# Fitting a nanobody to a helical patch on a GTP-binding protein

How do you cover exposed hydrophobic side chains without stranding the charges beside them? This site on a GTP-binding protein poses that problem: methionine, leucine and tryptophan sit on helices among acidic residues and a histidine, next to a loop bearing proline and arginine. All structures and binding effects here are computed, and none has been measured.

Target sequence, possibly a single domain: MKKCTILVTGSRSINSDADMLKIHDLLDSCSDQIISQGKLLDALIHGDAVGVDRICAEWCTPRSVIPKSFPIPQDYYDKYGKGAGVRRNQDMLEHLLELRAKGQDVYGLAFWDGSSNGTRDMITRMKASGLAVQVHLLGKPKSKRLI

Starting nanobody: QVQLQESGGGLVQAGGSLRLSCAASERNDRIKFMGWFRQGPGKEREFAAAIYSYGRLTYYADSVKGRFTISRDNDKNTVYLQMNSLKPDDTAVYYCAAREGYGRRGLRNPNKWNYWGQGTQVTVSS

Predicted starting complex, target first:
Amino acid sequence: MKKCTILVTGSRSINSDADMLKIHDLLDSCSDQIISQGKLLDALIHGDAVGVDRICAEWCTPRSVIPKSFPIPQDYYDKYGKGAGVRRNQDMLEHLLELRAKGQDVYGLAFWDGSSNGTRDMITRMKASGLAVQVHLLGKPKSKRLI
Amino acid sequence: QVQLQESGGGLVQAGGSLRLSCAASERNDRIKFMGWFRQGPGKEREFAAAIYSYGRLTYYADSVKGRFTISRDNDKNTVYLQMNSLKPDDTAVYYCAAREGYGRRGLRNPNKWNYWGQGTQVTVSS
């Protein structure tokens, strides 16, 4: 069975209850699509930041999907300053590309507020590497209230 | 078909505590929320608490917030309601419920919940 790994990226500002539920629904849809193709969703790569990253990691826990966490190493702050997150994002991408070279199908999912620079950077890097990337804009004003 | 079984109800004096349990007969991945409703004498069934099956999200009615805590054990398909600082107004039949789908809308509306337990009586005396 062909293994798949998803890399998720997203804005730290995307952290509401409604955001969590919408992201989990979108992850279910992605997983169902992969399963319908006869493939196995093996792992989800994330940066362990507040918001999208941790929301996606929580989705993995009850579902045999390995949450592969890439928190920013402490020495990256000293070495790169404001660029620490960008360097960690590159580490995540390099790991994903290694999996592709080993024969996995790999995908990018972005949950973006439309403005955060870290998420924009990661979307750009994934596309430049030839990855299929789905971008979901969250926080749109058309959400209806609970009845 | 999922069946829900409550336990832990009873008689307690005001200021006391009880812990309700609700066991689901099987795992059902379409169930995204489990929770508790209550129906006091002469009142309509009202929302008390809910918990999301796959994360940390919990929701409480204003009347129980800070006194009640909902929690879960996914390995046992069981949800708990820890009720502290109980008041006579908390006297009710407490119903466990389960809901399919991710929508946050209607969590407080009993008509939007798919599965119901039989209920367990909680009586808080003065």

Numbering runs sequentially along each chain, without an antibody scheme. Each variant is made from the working design, the best so far, and compared with it. Edits are always in the binder and come in pairs, so individual effects can only be inferred.

## The rim and the helix face

The first variant changes aspartate 29 to tyrosine in CDR1 and glycine 103 to serine in CDR3. Predicted affinity increases, and both edits enter the working design. Neither position touches the target consistently before or after, so the contacts do not explain the gain.

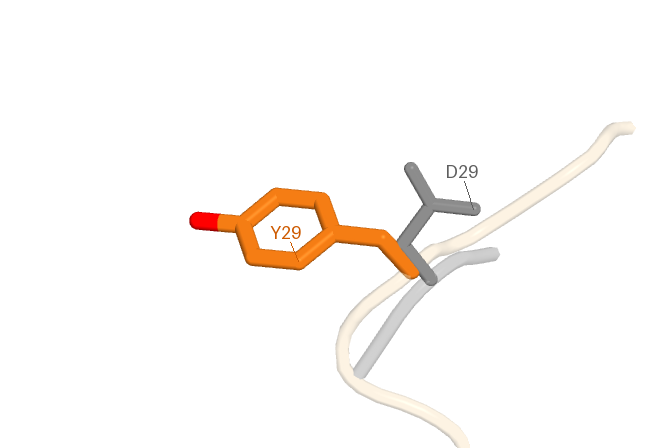
Aspartate 29 to tyrosine, with old side chains gray, new ones orange and target residues blue, though none is near enough to draw here. These views use one predicted model apiece and draw its polar contacts as dashes; the text follows the consensus of the predictions, so the two can differ.

Lysine 32 to glycine with tyrosine 102 to valine is predicted to be strongly deleterious. Lys32 forms a salt bridge with the target's Asp28, while Tyr102 lies across target Leu21, His24, Asp25 and Asp28 and hydrogen-bonds to Asp28 and Arg63. The smaller replacements cannot supply those polar bonds, and the model finds no reliable binding geometry.

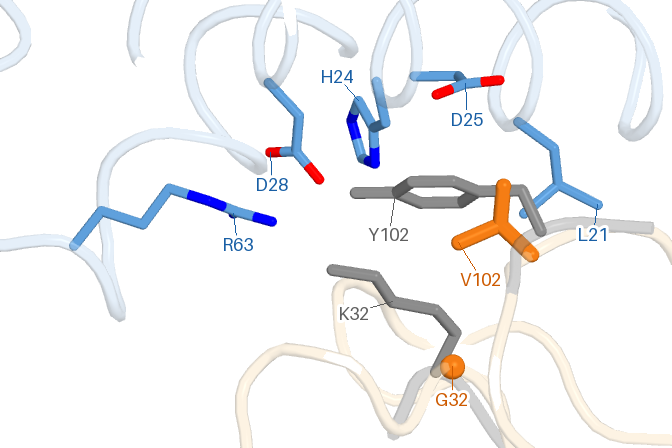
Tyrosine 102 to valine and lysine 32 to glycine, overlaid on the earlier pose near target Leu21, Asp28 and Arg63.

With lysine 32 to arginine and CDR2's arginine 56 to phenylalanine, predicted affinity decreases sharply. Arg56 only grazes target Met20 and Ile55. Arg32 keeps its charge, but its bulkier tip may fit poorly near the target's positive Arg63. The placement becomes too uncertain to check.

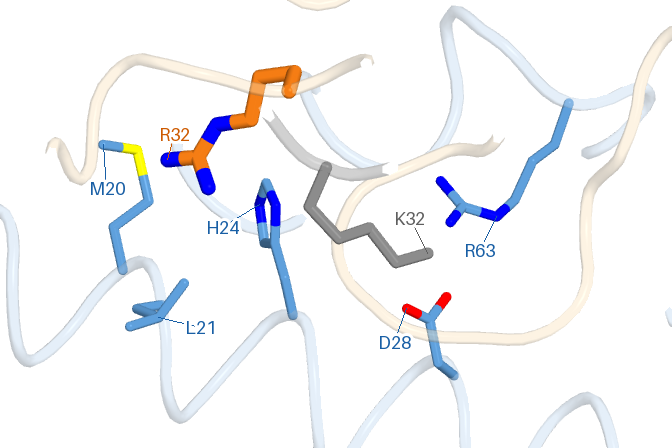
Lysine 32 to arginine beside target Asp28 and Arg63.

## CDR2 and the Leu21 patch

Next come tyrosine 54 to aspartate and arginine 104 to glutamate, and the nanobody is much less likely to bind, by the model. Tyr54 rests on target Pro62 and Arg63, while Arg104 pairs with Asp17 and touches Leu21. Losing a ring and adding acids near an acidic surface could both contribute, and no convincing complex emerges.

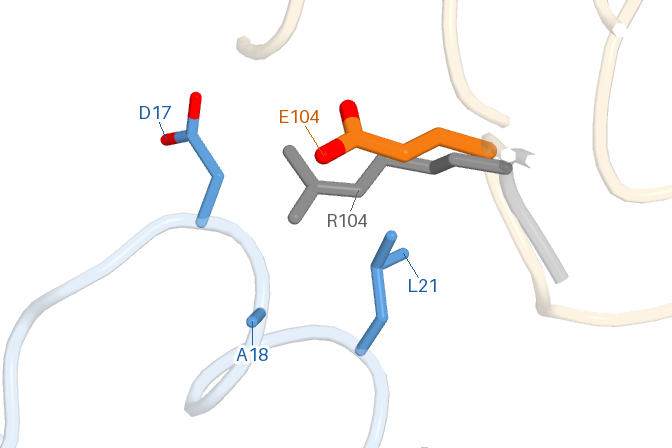
Arginine 104 to glutamate, overlaid on the earlier pose near target Asp17 and Leu21.

Leucine 57 to proline, again with arginine 104 to glutamate, is predicted to improve binding. Both edits are carried forward. Leu57 reaches target Asp17, Met20 and Leu21, whereas Pro57 touches only Asp17. Glu104 gives up the salt bridge but stays on Leu21.

The new contacts appear at the binder's Tyr54, which meets target His24 and Trp59 and hydrogen-bonds to the Trp59 backbone. Proline restricts the backbone and may help set this arrangement. Since Glu104 is tolerated here, Asp54 becomes the likelier cause of the preceding loss.

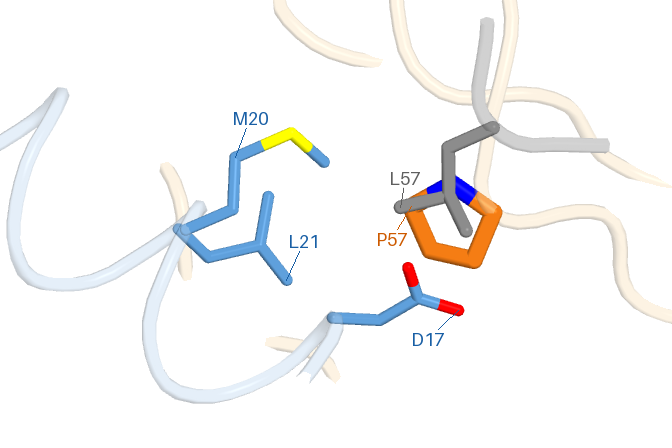
Leucine 57 to proline beside target Asp17, Met20 and Leu21.

The predicted effect of tyrosine 52 to glutamate with tyrosine 59 to tryptophan is strongly negative. Tyr52 covers target Met20 and Leu21 and hydrogen-bonds to His24, while the binder's Tyr59 just brushes Leu21. The complex is no longer well defined, plausibly because a carboxylate makes a poor cover for hydrophobic side chains.

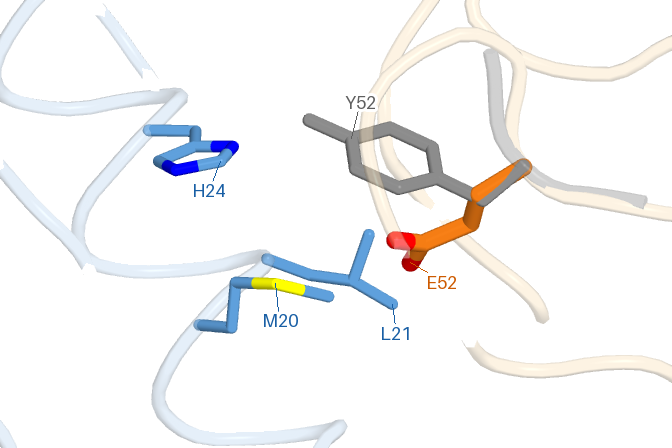
Tyrosine 52 to glutamate, overlaid on the earlier pose near target Met20, Leu21 and His24.

Changing phenylalanine 33 to alanine and arginine 56 to glutamine is predicted to impair binding severely. Phe33 touches target Leu21. In this working design, Arg56 bridges to target Asp17 and Glu58 and leans on Met20. Alanine lacks the reach and glutamine the charge, and either may be why no dependable pose remains.

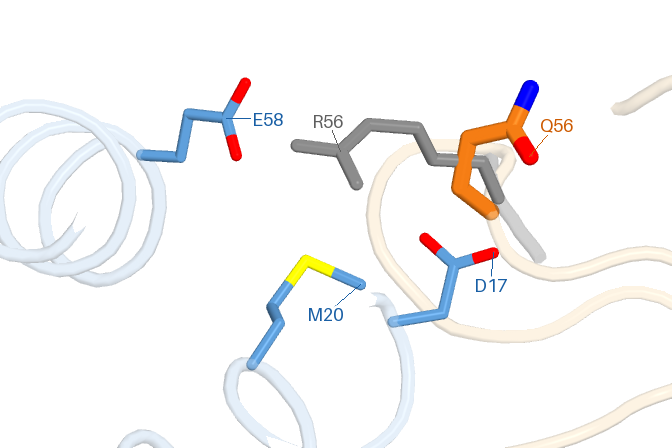
Arginine 56 to glutamine, overlaid on the earlier pose near target Asp17, Met20 and Glu58.

## CDR3 along the helix

For tyrosine 102 to glutamate with glutamate 104 to aspartate, predicted affinity decreases steeply, and the model cannot place the binder with confidence. Glu102 would bring negative charge toward target Asp25 and Asp28, where the ring lay, so repulsion is a reasonable suspect. The shorter Asp104 may also struggle to reach Leu21.

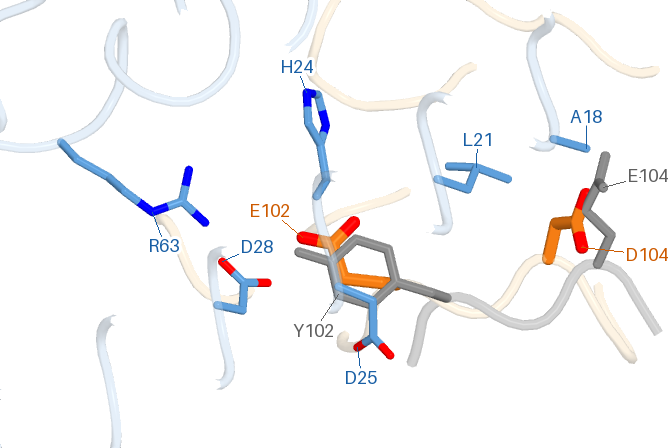
Tyrosine 102 to glutamate and glutamate 104 to aspartate near target Leu21, Asp25 and Asp28.

Methionine 34 to isoleucine with tyrosine 102 to isoleucine is predicted to be beneficial, and this becomes the working design. Position 34 has no persistent target contact in either form. Ile102 keeps Leu21, His24 and Asp25 covered but lets go of Asp28, so tyrosine's hydrogen bond there appears dispensable.

Elsewhere, the binder's Arg27 settles against target Pro62, and Tyr29 against Pro62 and Arg63. Phe33 leaves Leu21, and Tyr54 loses a hydrogen bond to Arg63. The gain may reflect this reseating of CDR1, which either edit could cause.

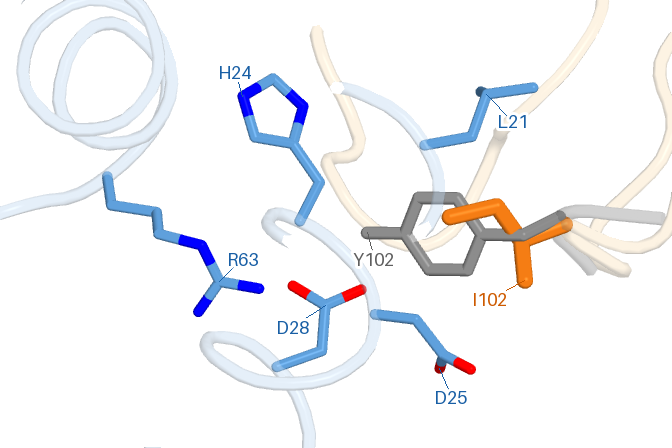
Tyrosine 102 to isoleucine near target Leu21, His24, Asp25 and Asp28.

## The Asp17 edge and the Pro62 loop

Reverting proline 57 to leucine and glutamate 104 to arginine has a strongly negative predicted effect. Leu57 adds target Met20 to proline's contacts with Asp17 and Leu21, and Arg104 still touches Leu21, but the whole binder shifts.

Its Lys32 gains a salt bridge to Asp25, Phe33 returns to Leu21, and Tyr54 meets Arg63. Meanwhile Arg27 and Tyr29 leave Pro62, and Tyr54 leaves His24. The added contacts apparently do not make up for the altered seating.

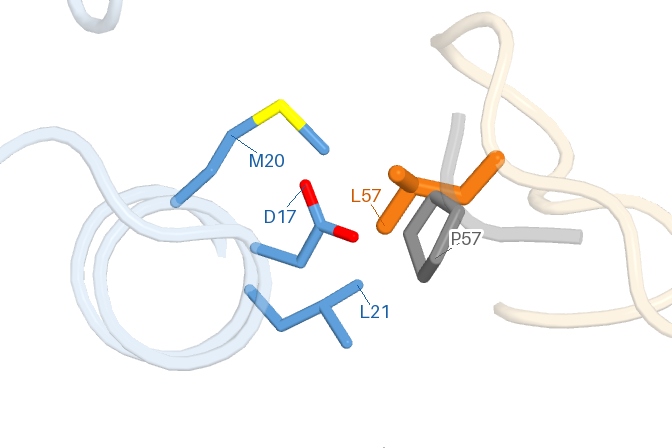
Proline 57 to leucine beside target Asp17, Met20 and Leu21.

Proline 57 to leucine with isoleucine 102 to serine makes the nanobody far less likely to bind, by the model, and leaves its position unresolved. Serine is small and polar, so it probably exposes the stretch from target Leu21 to Asp25 that isoleucine covers. Losing proline may add to the cost.

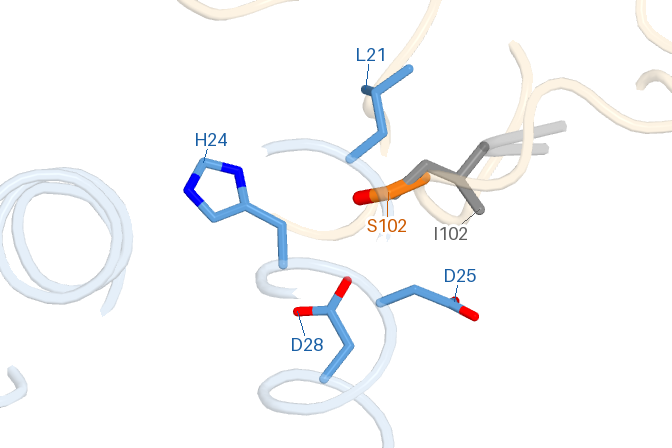
Isoleucine 102 to serine near target Leu21, His24 and Asp25.

Tyrosine 54 to phenylalanine with isoleucine 102 to methionine is predicted to impair binding. Phe54 retains target His24, Trp59 and Pro62 but loses Glu58 and, lacking a hydroxyl, the hydrogen bond to the Trp59 backbone. Met102 touches the same residues as isoleucine, while the binder's Tyr29 slips off Pro62. The missing hydroxyl is a plausible cause, though methionine's flexibility could also matter.

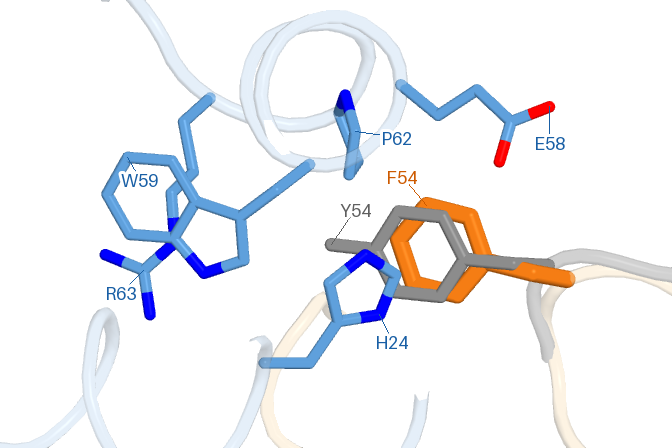
Tyrosine 54 to phenylalanine near target His24, Glu58, Trp59 and Pro62.

When arginine 27 to glycine accompanies tyrosine 52 to methionine, predicted affinity decreases greatly and no trustworthy pose is found. Glycine removes the side chain resting on target Pro62. Methionine is hydrophobic enough for Met20 and Leu21, but cannot reproduce tyrosine's flat ring or its hydrogen bond to His24.

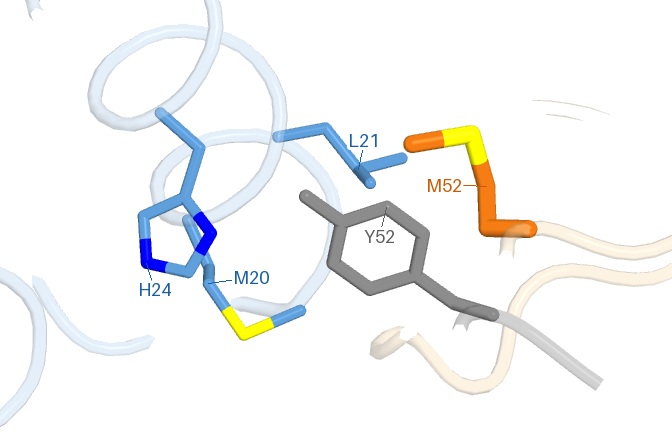
Tyrosine 52 to methionine beside target Met20, Leu21 and His24.

## Around Asp28 and across the helix

Lysine 32 to arginine with proline 57 to valine is predicted to be highly deleterious, with no settled complex. Valine would loosen the backbone where proline meets target Asp17 and Leu21. Arg32 again accompanies a large loss, suggesting that positive charge alone may not suffice between target Asp28 and Arg63.

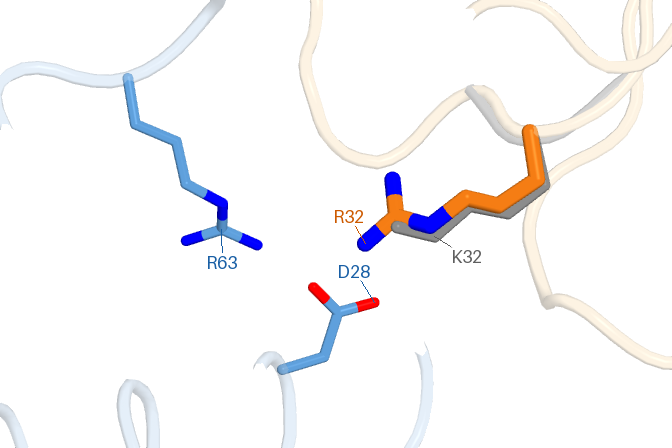
Lysine 32 to arginine, overlaid on the earlier pose near target Asp28 and Arg63.

The predicted effect of isoleucine 102 to threonine with glutamate 104 to arginine is negative. Thr102 hydrogen-bonds to target Asp25 but no longer touches Leu21 or His24. Arg104 stays on Leu21, and the binder's Arg27 loses Pro62. The new polar bond seems a poor trade for the lost coverage, although Arg104 may share responsibility.

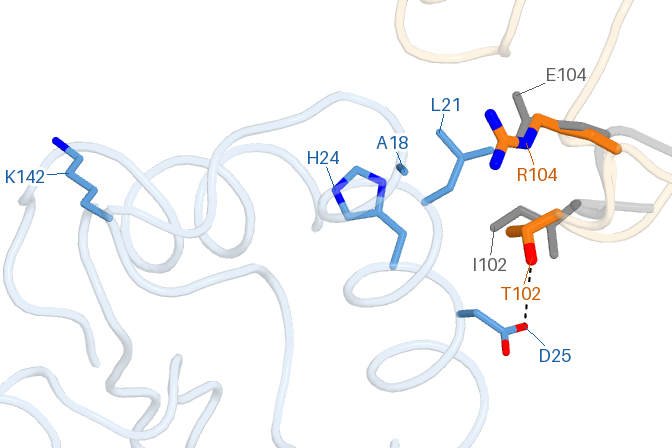
Isoleucine 102 to threonine and glutamate 104 to arginine near target Leu21, His24 and Asp25.

Proline 57 to histidine with isoleucine 102 to glutamate is predicted to impair binding heavily. Histidine puts a larger, polar ring at the target's Asp17 edge, and glutamate again brings an acid toward Asp25. Either could disturb the fit, and the model offers no clear arrangement.

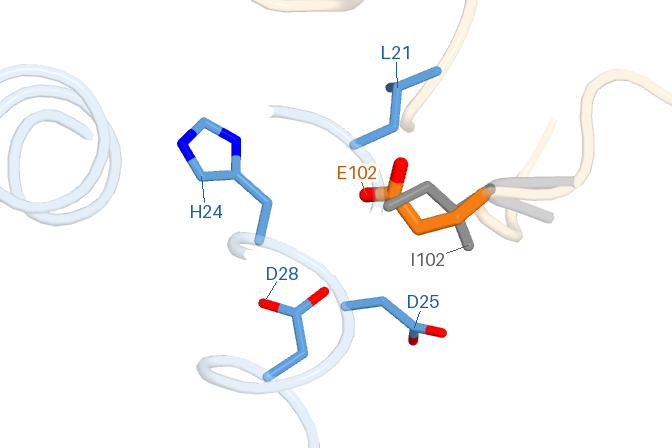
Isoleucine 102 to glutamate, overlaid on the earlier pose near target Leu21, Asp25 and Asp28.

With tyrosine 54 to glutamine and proline 57 to asparagine, the nanobody is much less likely to bind, by the model. Both amides can hydrogen-bond, but glutamine has no ring to lay against target His24, Trp59 and Pro62, and asparagine lacks proline's rigidity. The binding geometry is again uncertain.

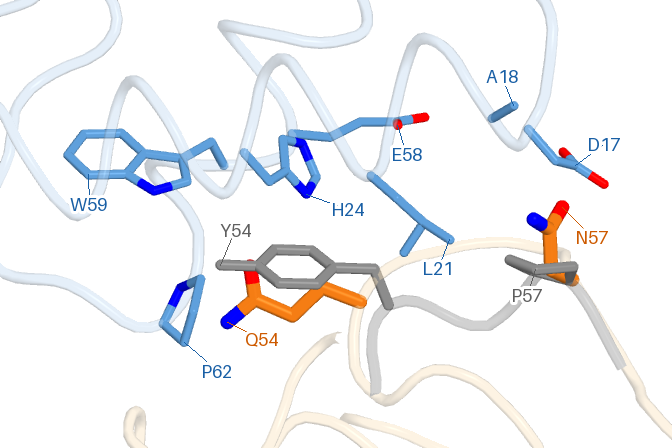
Tyrosine 54 to glutamine and proline 57 to asparagine, overlaid on the earlier pose near target Asp17, Leu21, Trp59 and Pro62.

## What this surface asks of a binder

The best design carries Tyr29, Ile34, Pro57, Ile102, Ser103 and Glu104. Its predicted affinity is far above that of the starting nanobody, with moderate confidence in the modelled interface.

Final sequence: QVQLQESGGGLVQAGGSLRLSCAASERNYRIKFIGWFRQGPGKEREFAAAIYSYGRPTYYADSVKGRFTISRDNDKNTVYLQMNSLKPDDTAVYYCAAREGISERGLRNPNKWNYWGQGTQVTVSS

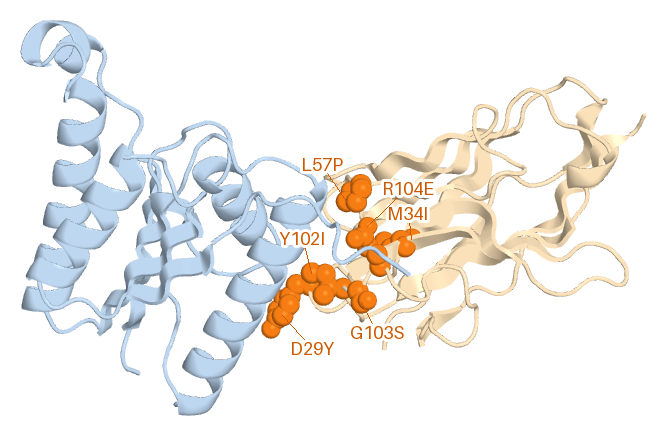
The final complex, with the target pale blue, the binder pale orange and side chains that differ from the start as orange spheres.

The predictions favor covering the target's Met20, Leu21 and His24 with Tyr52 and a sizeable hydrophobic side chain at 102, isoleucine in the best design. They favor tyrosine at 54, with its ring against Trp59 and Pro62 and a hydrogen bond to the Trp59 backbone, and a compact, rigid proline at 57.

Around this core, the preferred arrangement pairs the binder's Lys32 with target Asp28 and Arg56 with Asp17, while Arg27 and Tyr29 rest on Pro62. Glu104 is accommodated beside Leu21, so an acidic target does not rule out every acid.

Bearing in mind that no edit is tested alone, the predictions argue against acids at 52, 54 or 102, small polar residues at 102, and replacing Lys32 or Pro57. They favor judging a new contact by how the whole binder sits afterward.